# A nanobody against a flavin reductase-like protein

The starting design is a 126-residue nanobody that lays its CDR3 along a strand of the target, a flavin reductase-like domain-containing protein from Gammaproteobacteria, while CDR2 rests against a nearby loop. All structures and outcomes here are predicted, not measured.

Target sequence: MYLLLGYSSISRMLQTSLGLKYMIDQSTIDLRKAFGNFATGITVITTVDNIGSPQGITVNSFSTVSLKPPLISWCIGREAKLFNLFKKTEYFAVNILSNNQRSVSELFASSKENKFSEQKWYHGAKNLPLLDNCACQFLCSTEHRYPGGDHLILIGRVMQINDNGYLPLIYHGGNYQELK

Starting binder: EVQLVESGGGLVQPGGSLRLSCAASGFTFDQYAMYWVRQAPGKGLEWVATIMARGNITYYVDSVKGRFTISRDNAKKSLYLQMNSLRAEDTAVYYCARNVNPNTVILSDVLLNLYRGQGTLVTVSS

This is the structural model for those sequences.
């Protein structure tokens, strides 16, 4: 007995050809692929840990929330290595990457050690790590934290903006793109 | 060169009002966010208010919200601070300011490198 229509990928394979895609399971429609239809920028979120060392993580979940007060949001996965750090951090910086910073995006999305030794960066207000050559940066205090399923939603109050006006790095359909 | 000249300070009783003015020159005034900052006797600089370049958005330190109004006239290259319901703790030298880095906007009490004038003294005393 077939219990879920989401397993229809077996049915599609029987209808379309001689078993070339038998095990494509429609019940696992790739929600990540569907979310990828919404083009985003790319950010590296930075803070310092309890011993003052710089830490950062690549996310594409940045969004604006409010002008008065000046609020932004972003999300961290509960399984991220830095989850417990951001669960407690009082301050963080949003580093909006420029179009020539794809390698920075990939580095801070990886499990590599010593990520900050491979990048030019400096300390800003509240000792926040700031990456060089970003399109724009927001230095934030953590305002709120909300549960969001398998993520934590962080709301930041913007304390300072550095806006270099560079073209941003774009992410769409799981790929890096260029503005035209 | 950047020049900022504050005026309008003076002695006023608690509950009174003052209007501060700042004449700006030496830069494209309408392209910059502008600030009022203050320094009370024996204290560091405190951020008071920010106004965005177009004048459409303003931010205030909590202690002055509802009492102070920052405004600008881009045609006259002038910045203003209307101060109402003044309190003794508002006693300070007030400075008109612009960030040295043209790419930086301050929205809270995280002060960095600022151009500022000589300031104008506001004394609130009975």
């Amino acid at each position: 007995m077939y219990l879920l229509l989401g397993y229809s990928s077996i049915s599609r394979m029987l209808q379309t050809s001689l078993g070339l895609k038998y095990m494509i399971d429609q019940s696992t429609i790739d929600l990540r692929k569907a979310f990828g239809n919404f083009a985003t920028g790319i950010t590296v979120i930075t803070t310092v840990d309890n011993i003052g060392s710089p830490q950062g993580i690549t996310v594409n979940s940045f969004s604006t929330v409010s002008l008065k007060p000046p609020l932004i949001s972003w999300c961290i996965g509960r399984e991220a290595k830095l989850f417990n750090l951001f669960k407690k951090t009082e301050y963080f910086a949003v580093n909006i990457l420029s179009n020539n910073q794809r390698s920075v995006s990939e580095l801070f999305a990886s499990s590599k050690e010593n990520k900050f030794s491979e990048q030019k960066w400096y300390h800003g207000a509240k000792n926040l790590p700031l990456l060089d050559n970003c399109a724009c940066q927001f230095l934030c205090s953590t305002e709120h934290r909300y549960p969001g399923g398998d993520h934590l939603i962080l709301i930041g109050r913007v304390m300072q903006i550095n806006d270099n006006g560079y073209l941003p790095l774009i992410y769409h359909g799981g790929n890096y793109q260029e503005l035209k | 060169e950047v020049q900022l000249v504050e005026s309008g300070g003076g002695l006023v009783q608690p509950g009174g009002s003052l209007r501060l003015s700042c004449a700006a020159s030496g830069f494209t005034f309408d392209q910059y966010a502008m600030y009022w900052v203050r320094q009370a006797p024996g204290k560091g600089l405190e951020w008071v208010a920010t106004i965005m370049a177009r004048g459409n958005i303003t931010y205030y330190v909590d202690s002055v919200k509802g009492r102070f109004t920052i405004s600008r006239d881009n045609a006259k290259k002038s910045l203003y601070l209307q101060m109402n319901s003044l309190r003794a703790e508002d006693t300070a030298v007030y400075y008109c300011a612009r960030n040295v880095n043209p790419n930086t906007v301050i929205l809270s009490d995280v002060l960095l490198n600022l151009y500022r004038g000589q300031g104008t003294l506001v004394t609130v005393s009975s």

Numbering runs sequentially along each chain, with no antibody scheme. In CDR3, Asn103, Val105 and Leu107 form main-chain hydrogen bonds with target Asp163, Ile161 and Met159, respectively, much like paired strands in a sheet. Binder Thr104, Ile106, Leu107, Ser108 and Val110 add packing. In CDR2, Ile57, Thr58 and Tyr59 meet the target loop carrying Leu67, Lys68 and Pro70. Each step is compared with the baseline, the best design so far.

## Valine 110 to glycine

With glycine at position 110, the binder is predicted to underperform the baseline. Val110 lies against target Ala125 and Met159, whereas glycine makes no lasting contact. The mutation probably costs hydrophobic packing and may also loosen CDR3. Valine stays.

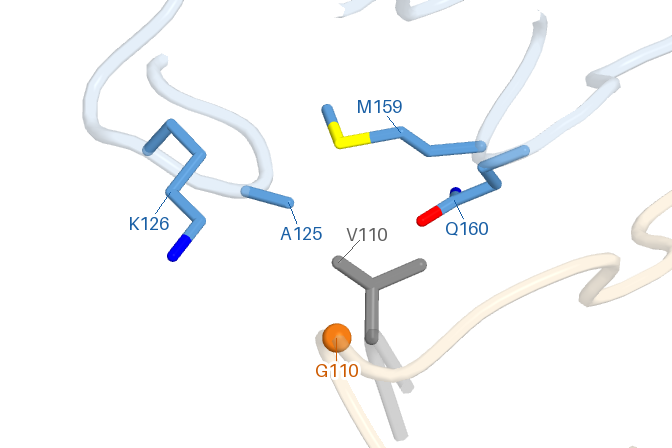
Valine 110 to glycine, with the old side chain in gray, the new residue in orange, and target Ala125, Lys126, Met159 and Gln160 in blue. Here and below, any dashes link polar atoms that lie close in one sampled model; the discussion ignores those that don't recur across predictions.

## Isoleucine 57 to valine

Consider isoleucine 57 to valine, which is expected to worsen binding. This CDR2 isoleucine leans on target Lys68, and valine, one carbon smaller, loses that contact. Lysine has a long nonpolar stem beneath its charge, which isoleucine may be just long enough to reach. Isoleucine is retained.

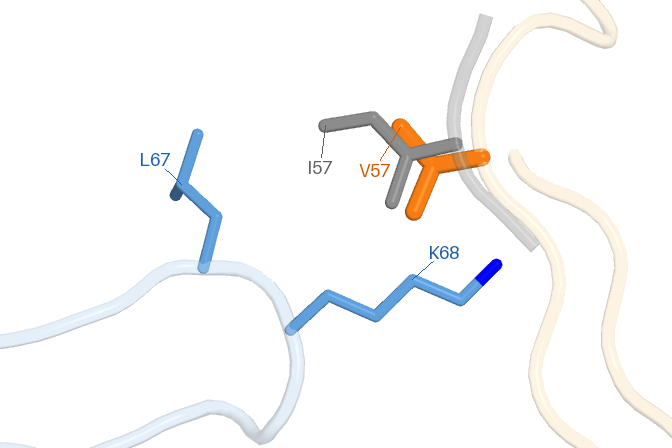
Isoleucine 57 to valine, beside target Leu67 and Lys68.

## Serine 108 to alanine

Serine 108 to alanine is computed to be an improvement on this target. Both residues touch target Met159, but alanine adds a main-chain hydrogen bond to it, extending the CDR3 pairing. Removing the hydroxyl may help the backbone settle beside this nonpolar residue. Although binder Thr58 loses its backbone hydrogen bond to target Lys68, Ala108 enters the baseline.

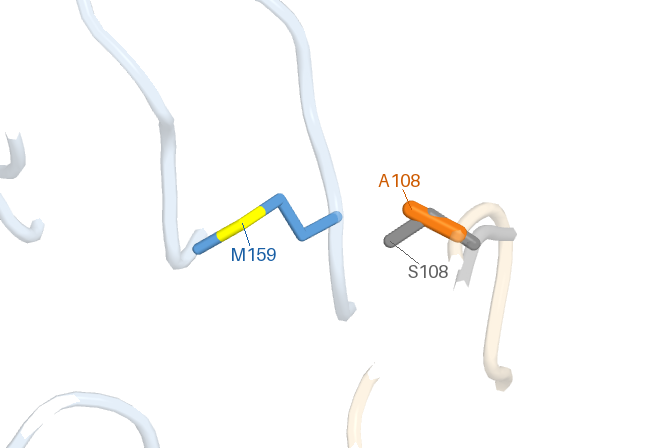
Serine 108 to alanine, beside target Met159.

## Threonine 104 to valine

The valine 104 variant's predicted affinity stays about level with the baseline. Valine has nearly threonine's shape and keeps the packing against target Gln160, but lacks the hydroxyl and loses the hydrogen bond to target Asn162. Meanwhile, binder Thr58 regains its bond to target Lys68. The changes may offset each other, or neither may matter much. Threonine stays.

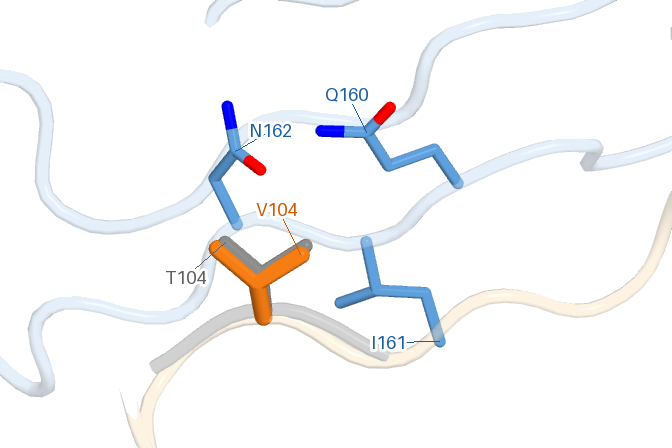
Threonine 104 to valine, with target Gln160, Ile161 and Asn162.

## Aspartate 109 to asparagine and leucine 112 to glutamine

For the variant carrying both Asn109 and Gln112, the modelled interface binds better. Position 109 has no persistent target contact before or after. Leu112 grazes target Gln160, while glutamine brushes both Gln160 and Ala125, and the backbone bond from binder Thr58 to target Lys68 returns. Removing a negative charge could help, as could a polar residue at the rim, but neither mutation is tested alone. Both are carried forward.

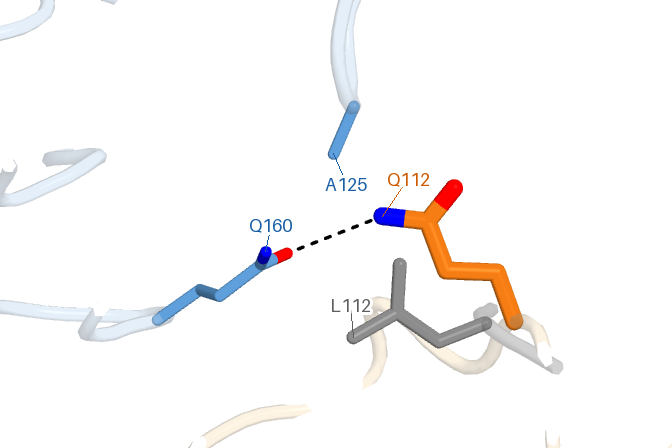
Leucine 112 to glutamine, with target Ala125 and Gln160.

## Leucine 107 to phenylalanine

The phenylalanine 107 variant's engagement with the target is predicted to fade. Leucine sits on a hydrophobic patch formed by target Pro70, Val158 and Ile161. Phenylalanine keeps these contacts and the main-chain bond to target Met159, and adds packing against that residue, but binder Ala108 loses its own bond there. The larger ring may disturb the adjacent pairing. Leucine remains.

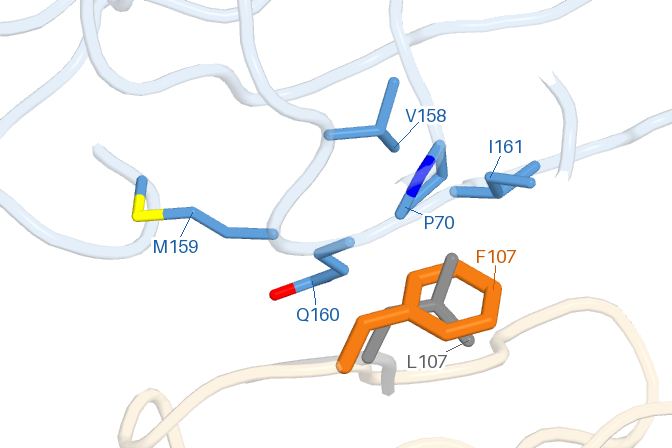
Leucine 107 to phenylalanine, with target Pro70, Val158, Met159, Gln160 and Ile161.

## Tyrosine 59 to leucine

With leucine at position 59, the binder is predicted to fall far short of the baseline. Tyrosine hydrogen-bonds to the backbone of target Leu67 and lies against Lys68 and Pro70, whereas leucine keeps only the Pro70 contact. Binder Thr58 also loses its bond to target Lys68, and binder Ile106 its packing against target Gln160. Hydrophobicity alone seems a poor substitute for the ring and hydroxyl, and tyrosine stays.

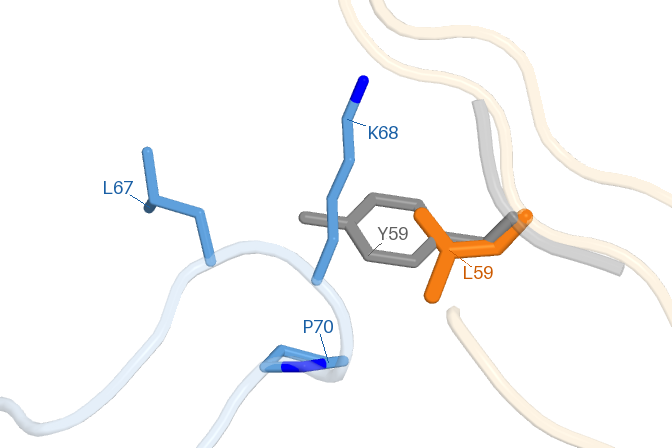
Tyrosine 59 to leucine, with target Leu67, Lys68 and Pro70.

## Leucine 107 to methionine

Consider leucine 107 to methionine, which weakens predicted binding. Like phenylalanine, methionine preserves leucine's contacts and adds packing against target Met159, yet costs binder Ala108 its main-chain bond. Binder Ile106 also comes off target Gln160. The patch appears to suit leucine's compact, branched shape better than a longer chain. The baseline is unchanged.

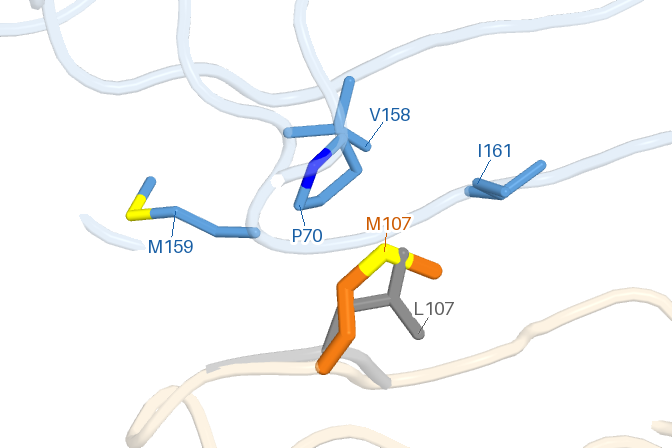
Leucine 107 to methionine, with target Pro70, Val158, Met159 and Ile161.

## Leucine 107 to histidine

Leucine 107 to histidine is computed to be a severe impairment. The variant cannot be placed reliably on the target, so its contacts are unknown. A polar ring is plausibly costly to bury against target Pro70, Val158 and Ile161, where leucine sits. Leucine is kept.

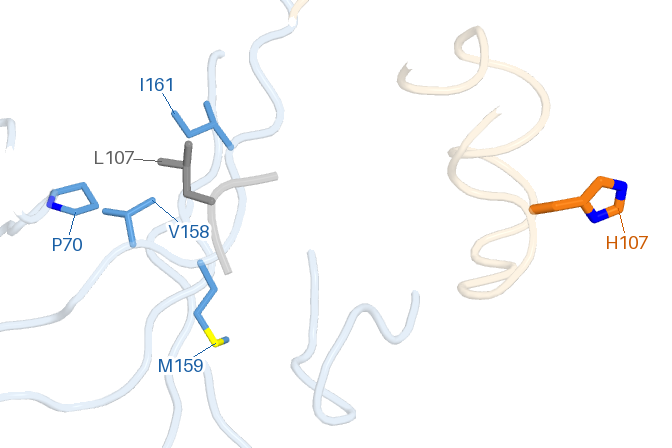
Leucine 107 to histidine, overlaid on the baseline pose, with target Pro70, Val158, Met159 and Ile161.

## Methionine 52 to phenylalanine

The phenylalanine 52 variant's predicted affinity rises above the baseline. In CDR2, methionine makes no consistent target contact, and phenylalanine only just reaches target Ile161. Elsewhere, binder Gln112 now settles against target Ala125. The stiffer ring may help support the binding loops, though such light contact does not establish a cause. Phe52 joins the baseline.

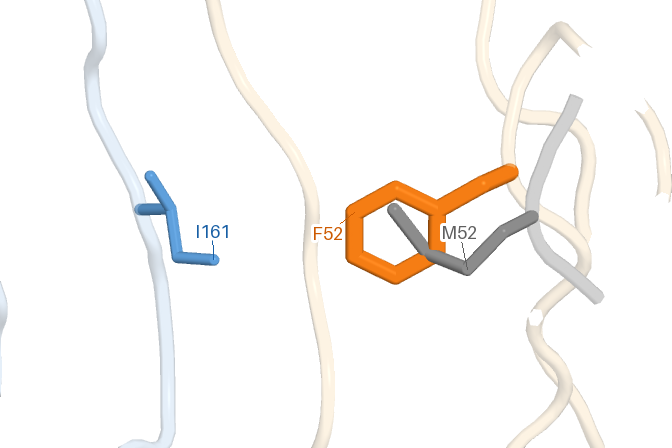
Methionine 52 to phenylalanine, with target Ile161.

## Valine 110 to glutamate

For the glutamate 110 variant, modelled binding is far worse, and no dependable binding geometry emerges. Valine covers target Ala125 and Met159, whose nonpolar side chains offer a carboxylate little in return for shedding water. Together with the glycine result, this suggests a need for hydrophobic packing here. Valine stays.

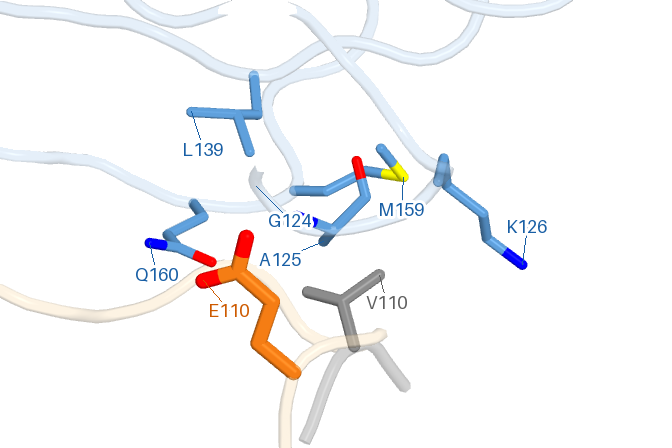
Valine 110 to glutamate, overlaid on the baseline pose, with target Gly124, Ala125, Lys126, Leu139, Met159 and Gln160.

## Asparagine 103 to serine

The serine 103 variant's engagement with the target is expected to fade sharply. Asparagine packs against target Asp163 and pairs with its backbone. Serine holds no stable contact, and the whole binder adopts a different pose. Since serine has the same backbone groups, the asparagine side chain probably helps hold this end of the pairing in place. Asparagine is retained.

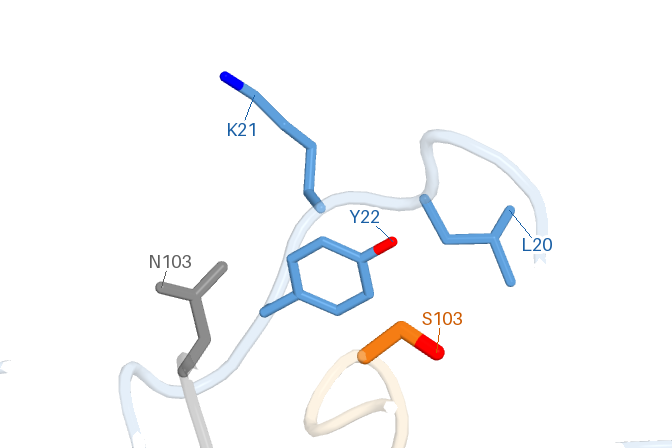
Asparagine 103 to serine, with the baseline binder overlaid on the variant's pose near target Leu20, Lys21 and Tyr22.

## Alanine 108 to serine

With serine back at position 108, the binder is predicted to roughly match the baseline. Packing against target Met159 survives, but the main-chain bond to it goes. Alanine's earlier advantage may therefore depend on context, since binder positions 52, 109 and 112 have changed in the meantime. This also cautions against blaming the Phe107 and Met107 results wholly on that bond. Alanine stays.

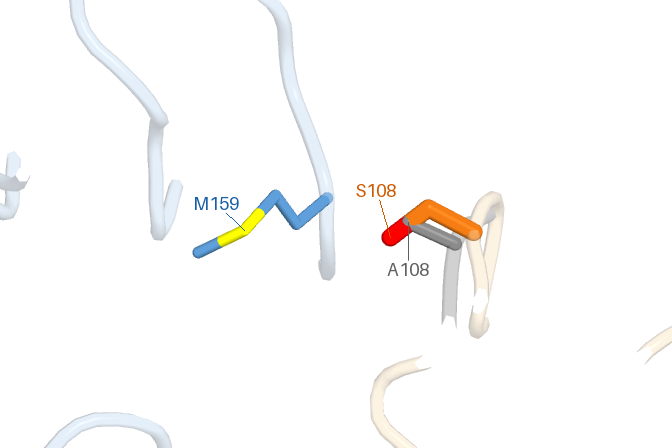
Alanine 108 to serine, beside target Met159.

## Tyrosine 59 to valine

Consider tyrosine 59 to valine, which greatly worsens predicted binding. The short side chain loses all of tyrosine's contacts with target Leu67, Lys68 and Pro70. Binder Thr58 gives up its bond to target Lys68, and binder Gln112 its packing against target Ala125. Binder Phe52 gains packing against target Ile161, apparently too little to compensate. As with leucine, the likely problem is a lost grip on the loop. Tyrosine remains.

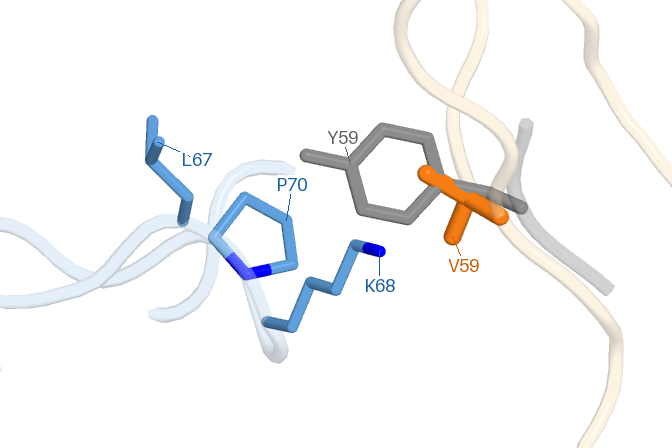
Tyrosine 59 to valine, with target Leu67, Lys68 and Pro70.

## Alanine 108 to phenylalanine

Alanine 108 to phenylalanine is computed to be a large impairment. Both the packing and the main-chain bond with target Met159 persist, so the contacts do not explain the result. Because alanine and serine are both tolerated, bulk is a reasonable suspect. Alanine is kept.

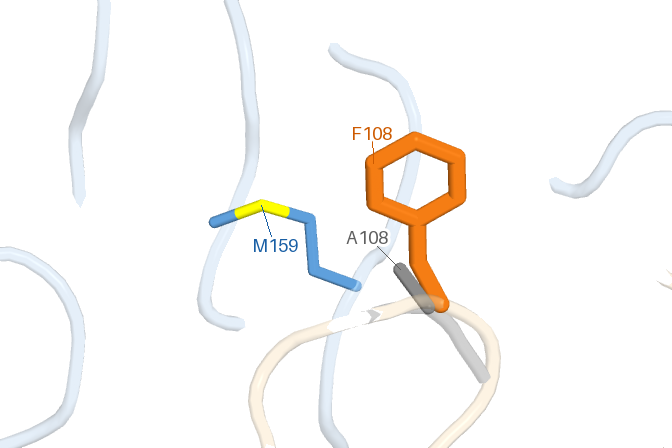
Alanine 108 to phenylalanine, beside target Met159.

## The design and what the target wants

The best design overall is: EVQLVESGGGLVQPGGSLRLSCAASGFTFDQYAMYWVRQAPGKGLEWVATIFARGNITYYVDSVKGRFTISRDNAKKSLYLQMNSLRAEDTAVYYCARNVNPNTVILANVLQNLYRGQGTLVTVSS

It carries methionine 52 to phenylalanine, serine 108 to alanine, aspartate 109 to asparagine and leucine 112 to glutamine. Its interface is modelled with confidence, and it is predicted to bind far better than the starting design.

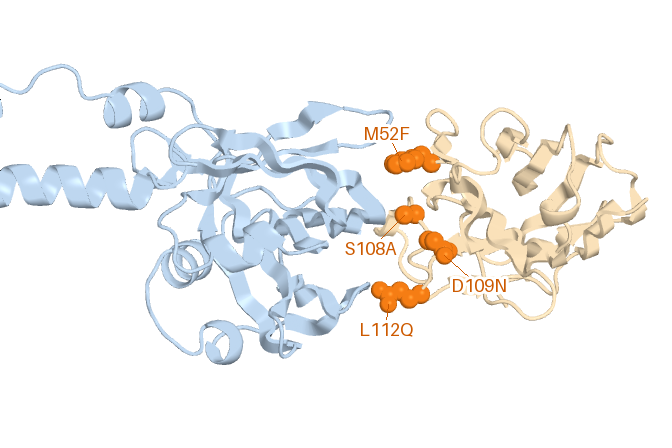
The final complex, with the target in pale blue, the binder in pale orange and the side chains that differ from the start as orange spheres.

The predictions favor a binder that pairs its CDR3 backbone with the target strand from Met159 to Asp163 while CDR2 holds the loop from Leu67 to Pro70. In CDR3, that means asparagine at 103, leucine at 107 on the hydrophobic patch, a small residue at 108, and nonpolar valine at 110. Position 104 accepts threonine or valine, and Asn109 and Gln112 are favored as a pair. In CDR2, Tyr59 supplies both a ring and a hydrogen bond, and phenylalanine is preferred to methionine at 52. Isoleucine is preferred to valine at 57, although its contact is not a steady feature of the final interface.

The predictions argue against trading the binder's Tyr59 for a smaller aliphatic residue, shortening Asn103 to serine, stripping or negatively charging the side chain at 110, and putting a bulky ring at 108. At 107, they disfavor both a polar ring and larger or longer nonpolar side chains, even those that touch more of the target.